User: A phenylalanine stands out on a helix near the end of this target, a segment of bacterial 3-deoxy-manno-octulosonate cytidylyltransferase.

The target sequence is: MKIIGLIPVRLSSKRLKHKALLKIKNLPMIVHTYRRAKMSRLLDDVIVCIESKKIEKELKKFNVKYIFTSKKHINGTERIAEAAKKIKADIFIDIQGDEPLIDPKNIDSLIKFHKKK

The starting 70-residue minibinder is: MRLRNRLDSGEPVIFTISDVPAADSDDPDAGFVAVEAVFPSGQRIAIMSPFTERAEVIAFYEREARKANQ

The predicted pose of the binder on its target:
């Protein structure tokens, strides 16, 4: 069984430009979230879903896996649905990009719960 | 618990909301809320909720459905 964490990120926001690239302790918020998610024992991989080359440049600096998704998507769920069509896996876990303190044990608990269904 | 909802695209989706116990504790309040989106195509996406309270999760997804139907 292959289990992939997907982190949808968009650069533009009316409230806060470049929120995903805001730095916390010298690392962009999205990099913190990505690295915390990678600590999960049950995820086989984590991939960030992006729409902007500006975000791509930052992700390359930190060796973060990513895939491009269409800018046409209205919400993050549709962006993840597009990414899920491009990636072969049995279970996808939607992880919010602005949770730099996400607990990887909770990711593992969600995976265990989902498998029991 | 199931919430019938629609994406911004108008596509129907069913959100299933469940309580998941904490792995390291028998305290029921130490767990978290899990959400699963199920699409008519059969695609399933498990969602890490940013909220710990069931009522907050429900309110969030109901508000998102309202935005999609504007």
């Amino acid at each position: 069984m292959k289990i992939i964490g997907l982190i949808p990120v968009r650069l533009s926001s009316k409230r806060l430009k470049h929120k995903a690239l805001l730095k916390i302790k010298n690392l962009p918020m999205i990099v913190h979230t990505y690295r915390r998610a990678k600590m999960s024992r049950l995820l086989d991989d984590v991939i960030v879903c992006i729409e902007s080359k500006k975000i791509e440049k930052e992700l390359k600096k930190f060796n973060v896996k990513y895939i491009f998704t269409s800018k046409k998507h209205i919400n993050g769920t549709e962006r993840i649905a597009e990414a899920a069509k491009k990636i072969k896996a049995d279970i996808f876990i939607d992880i919010q990009g602005d949770e730099p303190l996400i607990d990887p044990k909770n990711i593992d608990s969600l995976i265990k719960f989902h498998k029991k269904k | 618990m199931r919430l019938r909802n629609r994406l911004d695209s108008g596509e129907p989706v069913i959100f299933t909301i469940s309580d998941v116990p904490a792995a390291d504790s028998d305290d029921p309040d130490a767990g978290f809320v899990a959400v699963e989106a199920v699409f008519p195509s059969g695609q399933r996406i498990a969602i890490m909720s940013p909220f710990t309270e069931r009522a907050e999760v429900i309110a969030f997804y109901e508000r998102e459905a309202r935005k999609a139907n504007q």

How do they meet?

Advisor: All structures and binding effects here come from computation, not experiment. That phenylalanine, the target's Phe113, lies against the binder's Ser18 and Val20. The binder's fourth strand pairs with the target's backbone at Phe92 and Asp94. Each variant is compared with the reference, the best design so far. Mutated residues are always the binder's, and the partners they touch are the target's.

User: Asp19 to Ser comes with Gln43 to His. Asp19 grazes Phe113, and Gln43 grazes Ala81, Ala84 and Lys85. Does the pair help or hurt?

Advisor: Neither, by prediction. The variant has no reliable pose, so contacts cannot explain the tie. The reference stays.

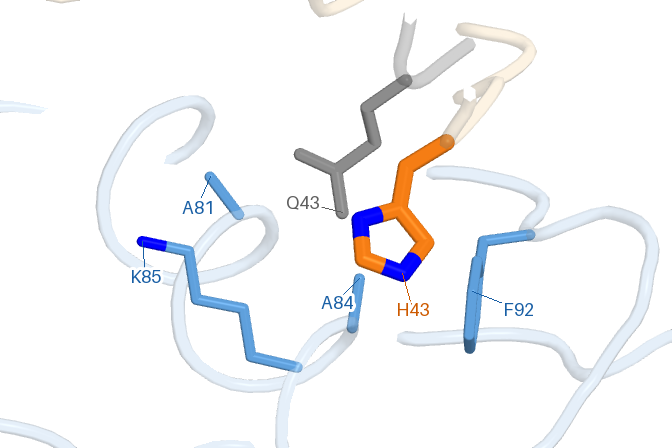
Gln43 to His near Ala81, Ala84, Lys85 and Phe92, with the old side chain gray, the new one orange and target residues blue. These views use one predicted model apiece and draw its polar contacts as dashes; the discussion ignores those that don't recur across predictions.

User: Ser18, resting on Phe113, goes to Ala, and loop residue Pro21, brushing Ser109, goes to Leu. Is binding up, down or flat?

Advisor: Flat, as modelled. Ala18 still rests on Phe113 and Leu21 only brushes Ser109, so the interface seems little changed. Neither is kept.

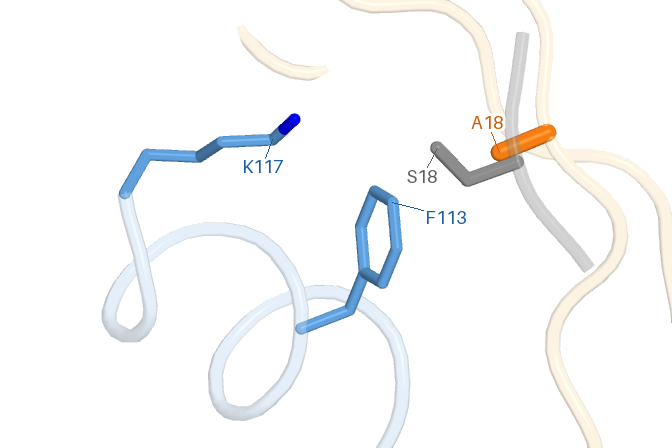
Ser18 to Ala beside the target's Phe113 and Lys117.

User: Summarise the consequence of Ala34 to Leu, Glu36 to Asp and Gln43 to Arg. Ala34 skims Leu110 and Phe113, Glu36 hydrogen-bonds to His114 and salt-bridges Lys117, and Gln43 has only its light contacts.

Advisor: Reduced predicted binding, so all are dropped. The shorter Asp might reach its partners less well, but without a dependable pose that is conjecture.

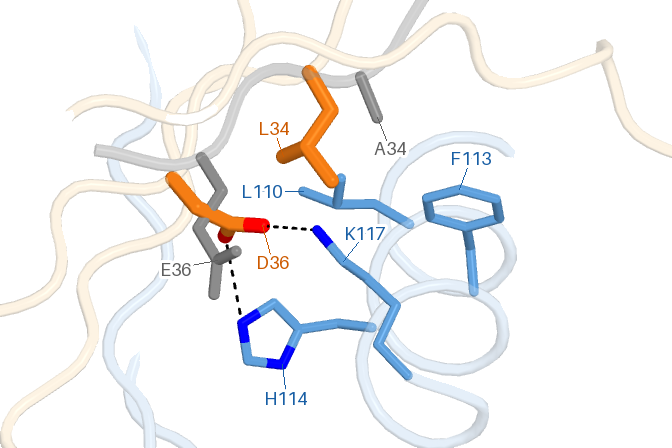
Glu36 to Asp and Ala34 to Leu near Leu110, Phe113, His114 and Lys117.

User: Thr16, just reaching Lys117, goes to Glu, and Val38, with no steady partner, goes to Thr. Claim: variant and reference bind about equally. True or false?

Advisor: True, in the predictions. Glu16 forms a salt bridge with Lys117, while Thr38 finds no partner. Exposed charge pairs often add little because water competes for them. The reference stands.

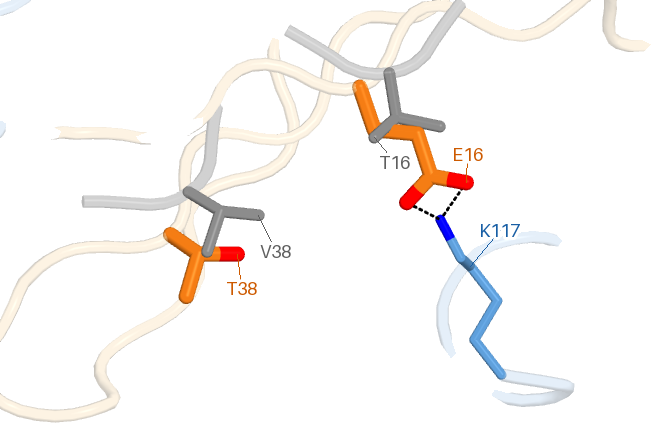
Thr16 to Glu and Val38 to Thr, with the target's Lys117.

User: Take Glu36 to Ile, Arg44 to Gln and Ala46 to Gly. Glu36 holds His114 and Lys117, Arg44 grazes His114, and Ala46 touches Leu110 and His114 while pairing with the target's strand. Is this a poorer binder?

Advisor: No, a predicted equivalent, and it is not kept. Ile36 trades polar bonds for packing on Phe113 and His114. Gln44 hydrogen-bonds to His114 and the Phe92 backbone. Gly46 keeps the strand pairing but loses the packing. Gains and losses may cancel.

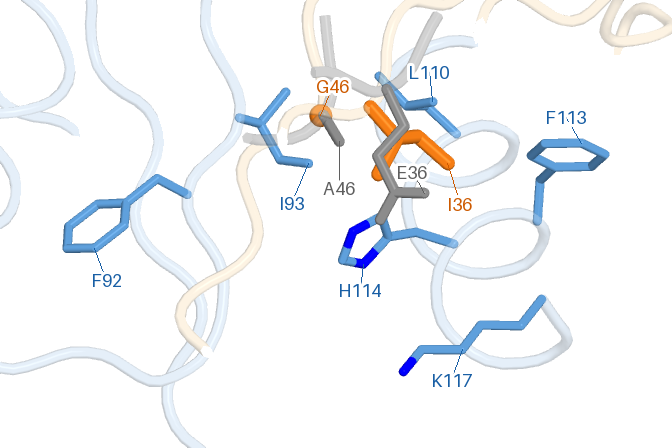
Ala46 to Gly and Glu36 to Ile near Phe92, Ile93, Leu110, Phe113, His114 and Lys117.

User: Any penalty from Asp8 to Ser with Ala46 to Leu? Asp8 lies in a loop against Ile74, and Ala46 touches Leu110 and His114.

Advisor: None; the prediction is a bonus, and this becomes the reference. Leu46 keeps the strand pairing and packs against Ile91, Ile93, Leu110 and His114, plausibly filling a hydrophobic hollow too deep for alanine. Ser8 hydrogen-bonds to Glu78, which an aspartate would tend to repel. Either mutation could contribute.

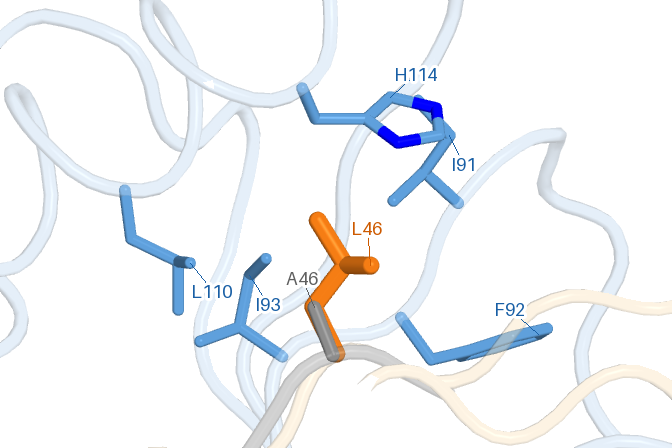
Ala46 to Leu among Ile91, Phe92, Ile93, Leu110 and His114.

User: Do Phe15 to Tyr, Thr16 to Glu and Ala34 to Met help or hurt? Phe15 leans on Thr77, Thr16 grazes Lys117, and Ala34 grazes Leu110.

Advisor: Neither, as computed. Met34 packs on Leu110 and Phe113, but Tyr15 loosens from Thr77 and Glu16 hardly reaches Lys117. The added packing may be offset, and the reference holds.

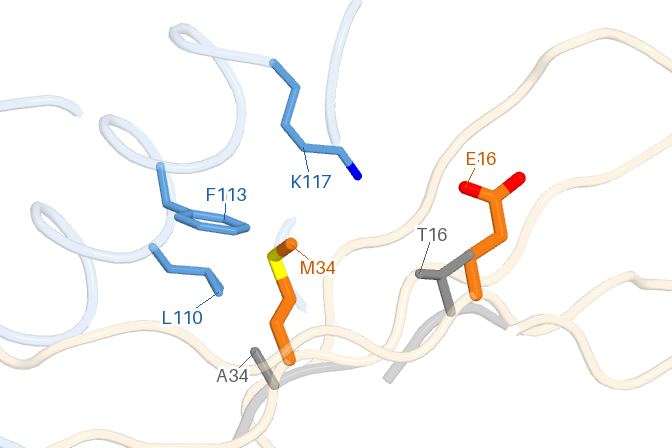
Ala34 to Met and Thr16 to Glu near Leu110, Phe113 and Lys117.

User: Now Ala34 to Met comes with Asp26 to Ala and Arg44 to Ala. Ala34 grazes Leu110, loop residue Asp26 has no steady partner, and Arg44 lies on His114 and pairs with the Phe92 backbone. Up, down or flat?

Advisor: Predicted binding is up, and all three carry forward. Met34 again covers Leu110 and Phe113, Ala26 has no partner, and Ala44 pairs with the backbone of Asp90 as well as Phe92. Removing the long arginine may let the strands pair further, though no mutation is isolated.

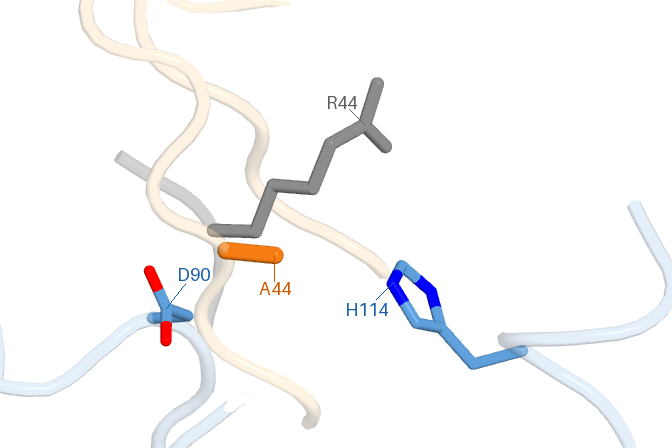
Arg44 to Ala near the target's Asp90 and His114.

User: Summarise the effect of Phe15 to Tyr and Thr16 to Glu on this reference, where Phe15 rests on Thr77 and Thr16 skims Lys117.

Advisor: Enhanced predicted binding, so both are kept. Tyr15 only grazes Thr77, while Glu16 salt-bridges Lys117. That bridge brought no gain in the starting design, so its value, if any, seems to depend on the surrounding residues.

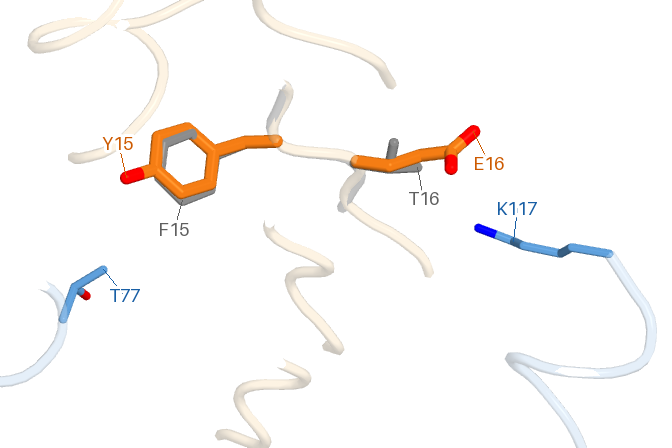
Phe15 to Tyr and Thr16 to Glu with Thr77 and Lys117.

User: Consider Glu36 to Asp, Ile45 to Met and Met48 to Ser. Glu36 holds His114 and Lys117, Ile45 packs on Ile80 and Ala81, and Met48 on Leu110. Claim: binding stays about equal. True or false?

Advisor: False; the variant is predicted to bind far worse and is discarded. Asp36 keeps the salt bridge but loses His114. Met45 touches Thr77, Ile80 and Asp94, leaving Ala81. Ser48 has no steady contact, probably being too short to cover Leu110. The blame could be shared.

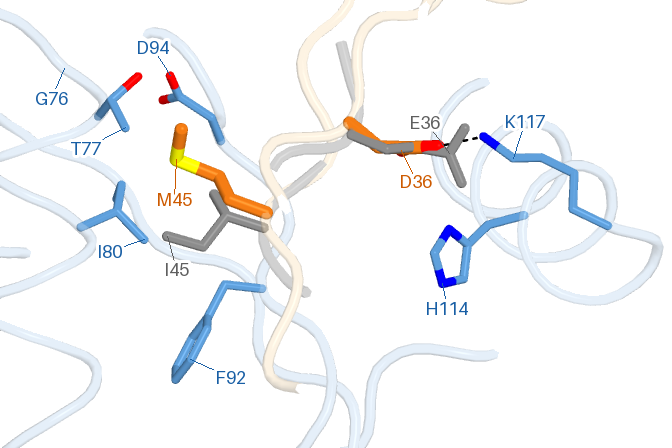
Ile45 to Met and Glu36 to Asp near Thr77, Ile80, Phe92, Asp94, His114 and Lys117.

User: Met34 to Ala, Ala44 to Arg and Leu46 to Ala restore starting residues. Met34 covers Leu110 and Phe113, Ala44 pairs with Asp90 and Phe92, and Leu46 fills the hollow by Ile91 and Ile93. Is this a poorer binder?

Advisor: Yes, poorer as modelled, and the pose shifts. Ala34 loses Leu110, Arg44 loses its backbone pairing, and Ala46 no longer reaches either isoleucine. This suggests the three larger-scale features, helix cover, strand pairing and a filled hollow, matter as a group. The reference stays.

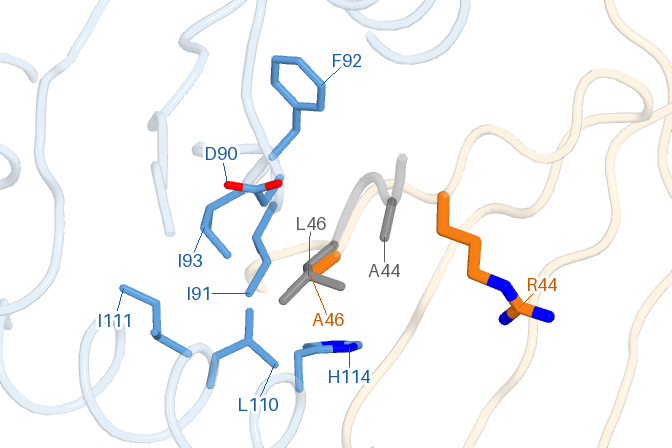
Leu46 to Ala and Ala44 to Arg near Asp90, Ile91, Phe92, Ile93, Leu110 and His114.

User: Any penalty from Asn5 to Gly, Ile47 to Lys, Met48 to Gln and Phe60 to Tyr? Asn5 has no steady partner, Ile47 touches Thr77 and Asp94, Met48 touches Leu110, and Phe60 grazes Asn75.

Advisor: None; it is a predicted bonus and the new reference. Lys47 salt-bridges Asp94, giving that acid a complementary neighbor, a plausible source of the gain. Gln48, unlike serine, is long enough to stay on Leu110. Gly5 and Tyr60 add no contacts.

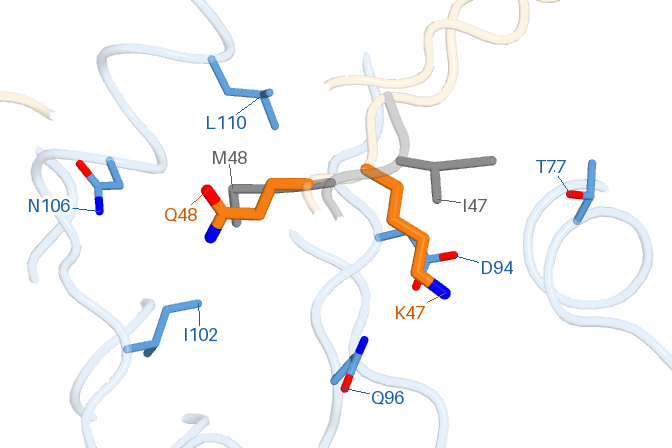
Met48 to Gln and Ile47 to Lys near Thr77, Asp94, Gln96, Asn106 and Leu110.

User: Gln43, hydrogen-bonded to the Ala89 backbone, goes to Val, and Ile45, on Ile80 and Ala81, goes to Phe. Help or hurt?

Advisor: The pair hurts badly in the prediction and is rejected. The pose shifts: Val43 takes over the backbone pairing of the binder's Ala44, and Phe45 occupies the hollow, displacing the binder's Leu46 onto Thr77. The strand appears to slip out of register, perhaps because the aromatic ring is drawn into the hollow.

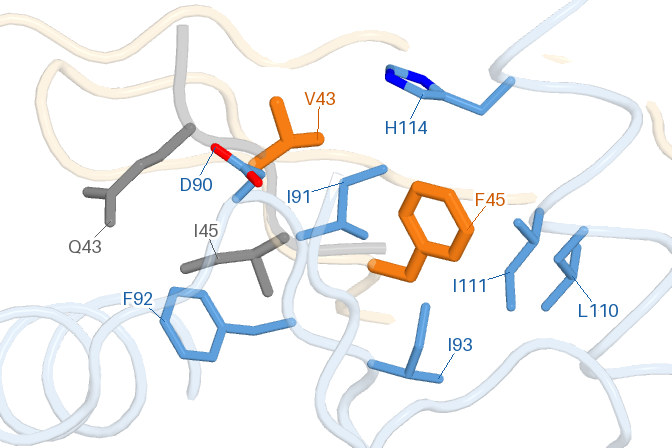
Ile45 to Phe and Gln43 to Val near Asp90, Ile91, Phe92, Ile93, Leu110 and His114.

User: Ala22, brushing Asn106 from a loop, goes to Ser, and Ala44, paired with Asp90 and Phe92, goes to Val. Up, down or flat?

Advisor: Flat, by computation, so neither is kept. Ser22 has no steady contact. Val44 preserves the pairing and adds packing on His114, suggesting that a compact side chain is enough here.

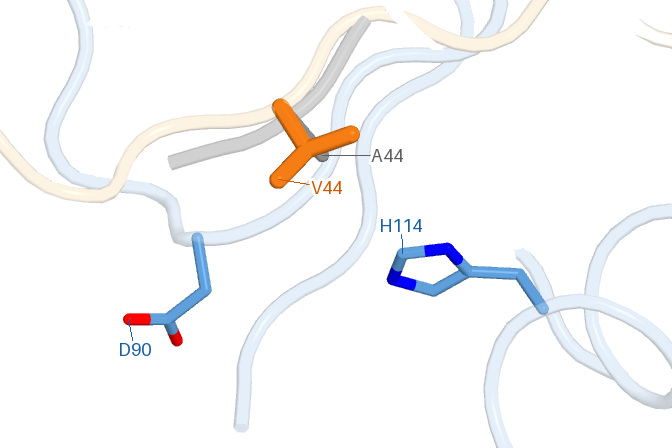
Ala44 to Val near the target's Asp90 and His114.

User: Summarise the consequence of Ser18 to Ile, Phe39 to Leu and Phe51 to Glu. Ser18 now only grazes Lys117, and neither phenylalanine has a steady partner.

Advisor: Enhanced predicted binding, and all three are adopted. Ile18 packs on Phe113 and Lys117, plausibly supplying nonpolar bulk that serine and alanine lack. Leu39 reaches Ala81, while Glu51 stays clear. The binder's Asp24 also gains Phe113 and a salt bridge with Lys116, so the benefit may be spread out.

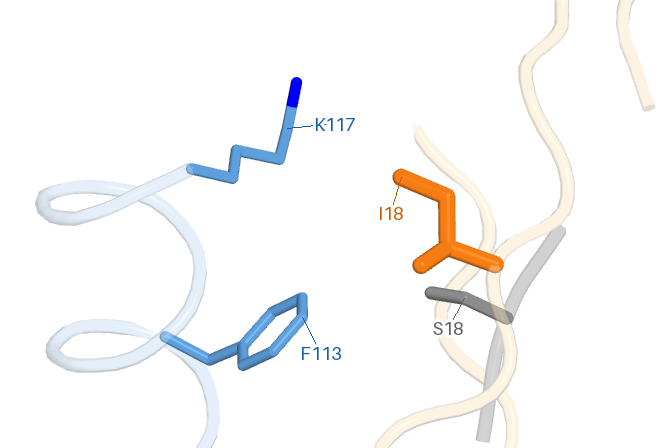
Ser18 to Ile beside the target's Phe113 and Lys117.

User: Val20, on Phe113, goes to Arg, and Glu36, touching His114 and salt-bridging Lys117, goes to Tyr. Claim: binding stays about equal. True or false?

Advisor: False; predicted binding is far worse, and the reference holds. Arg20 keeps Phe113 and hydrogen-bonds to Ser109, and Tyr36 bonds to His114. But the salt bridge from position 36 disappears, as do the binder's loop contacts from Asp24 to Phe113 and Lys116, and from Ala26 to Lys105. Extra bulk and positive charge may suit this lysine-rich helix poorly.

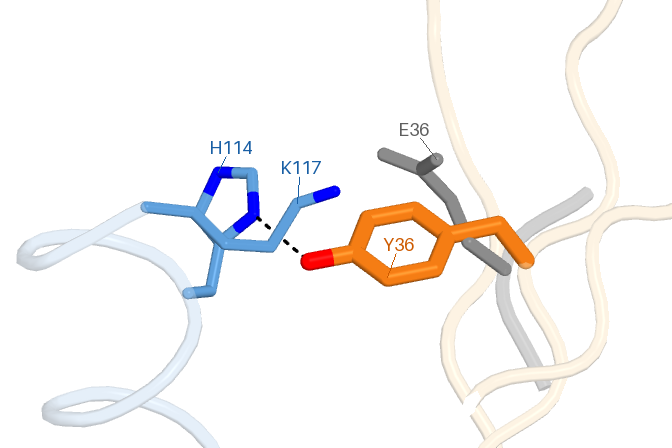
Glu36 to Tyr beside the target's His114 and Lys117.

User: Take Phe32 to Tyr, Leu39 to Gln and Leu46 to Gly. Phe32 packs on Ser109 and Leu110, Leu39 on Ala81, and Leu46 in the hollow. Is this a poorer binder?

Advisor: Yes, far poorer by prediction, with no trustworthy pose, and it is dropped. Emptying the hollow is a likely cause: glycine was tolerated in place of alanine, but leucine has more packing to lose. The other two mutations add polarity at packed positions and may contribute.

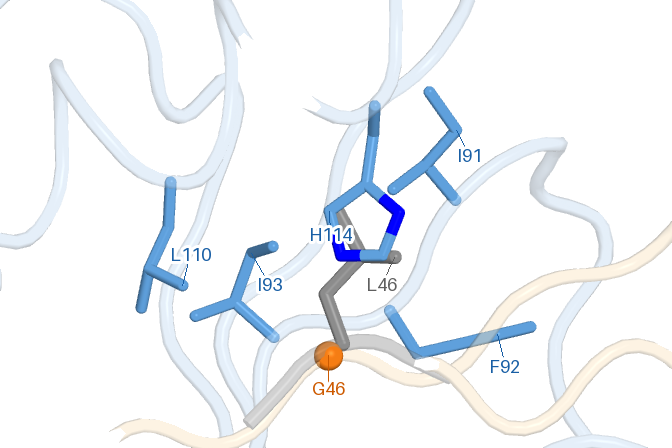
Leu46 to Gly among Ile91, Phe92, Ile93, Leu110 and His114.

User: Which design is best overall, and what does this target want?

Advisor: The reference that gained Ile18, Leu39 and Glu51 is predicted to bind far better than the start, with a confidently modelled interface.

Its sequence is: MRLRGRLSSGEPVIYEIIDVPAADSADPDAGFVMVEAVLPSGQAILKQSPETERAEVIAYYEREARKANQ

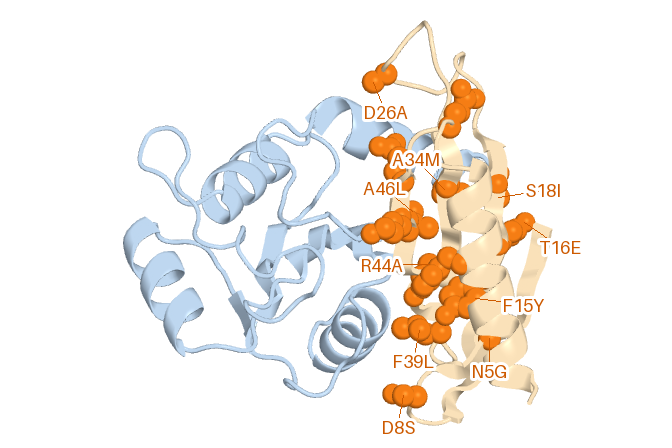
The whole final complex, target pale blue and binder pale orange, with side chains that differ from the start as orange spheres.

The predictions favor a binder strand paired with the target's Asp90, Phe92 and Asp94. Along it, they favor a compact residue at 44, isoleucine at 45 against Ile80, and leucine at 46 in the hollow formed by Ile91, Ile93, Leu110 and His114. Lysine suits 47 beside Asp94, and 48 needs enough length to reach Leu110.

They also favor nonpolar cover for the target's Leu110 and Phe113 from the binder's Ile18, Val20, Phe32 and Met34. Around the rim, the binder's Glu16, Asp24 and Glu36 meet the target's Lys116 and Lys117, and its Ser8 bonds to Glu78.

Since the mutations came in groups, the cautions are tentative. The predictions argue against shrinking the binder's Leu46, cutting 48 to serine, shortening Glu36, replacing Ile45 with methionine or phenylalanine, and combining arginine at 20 with tyrosine at 36.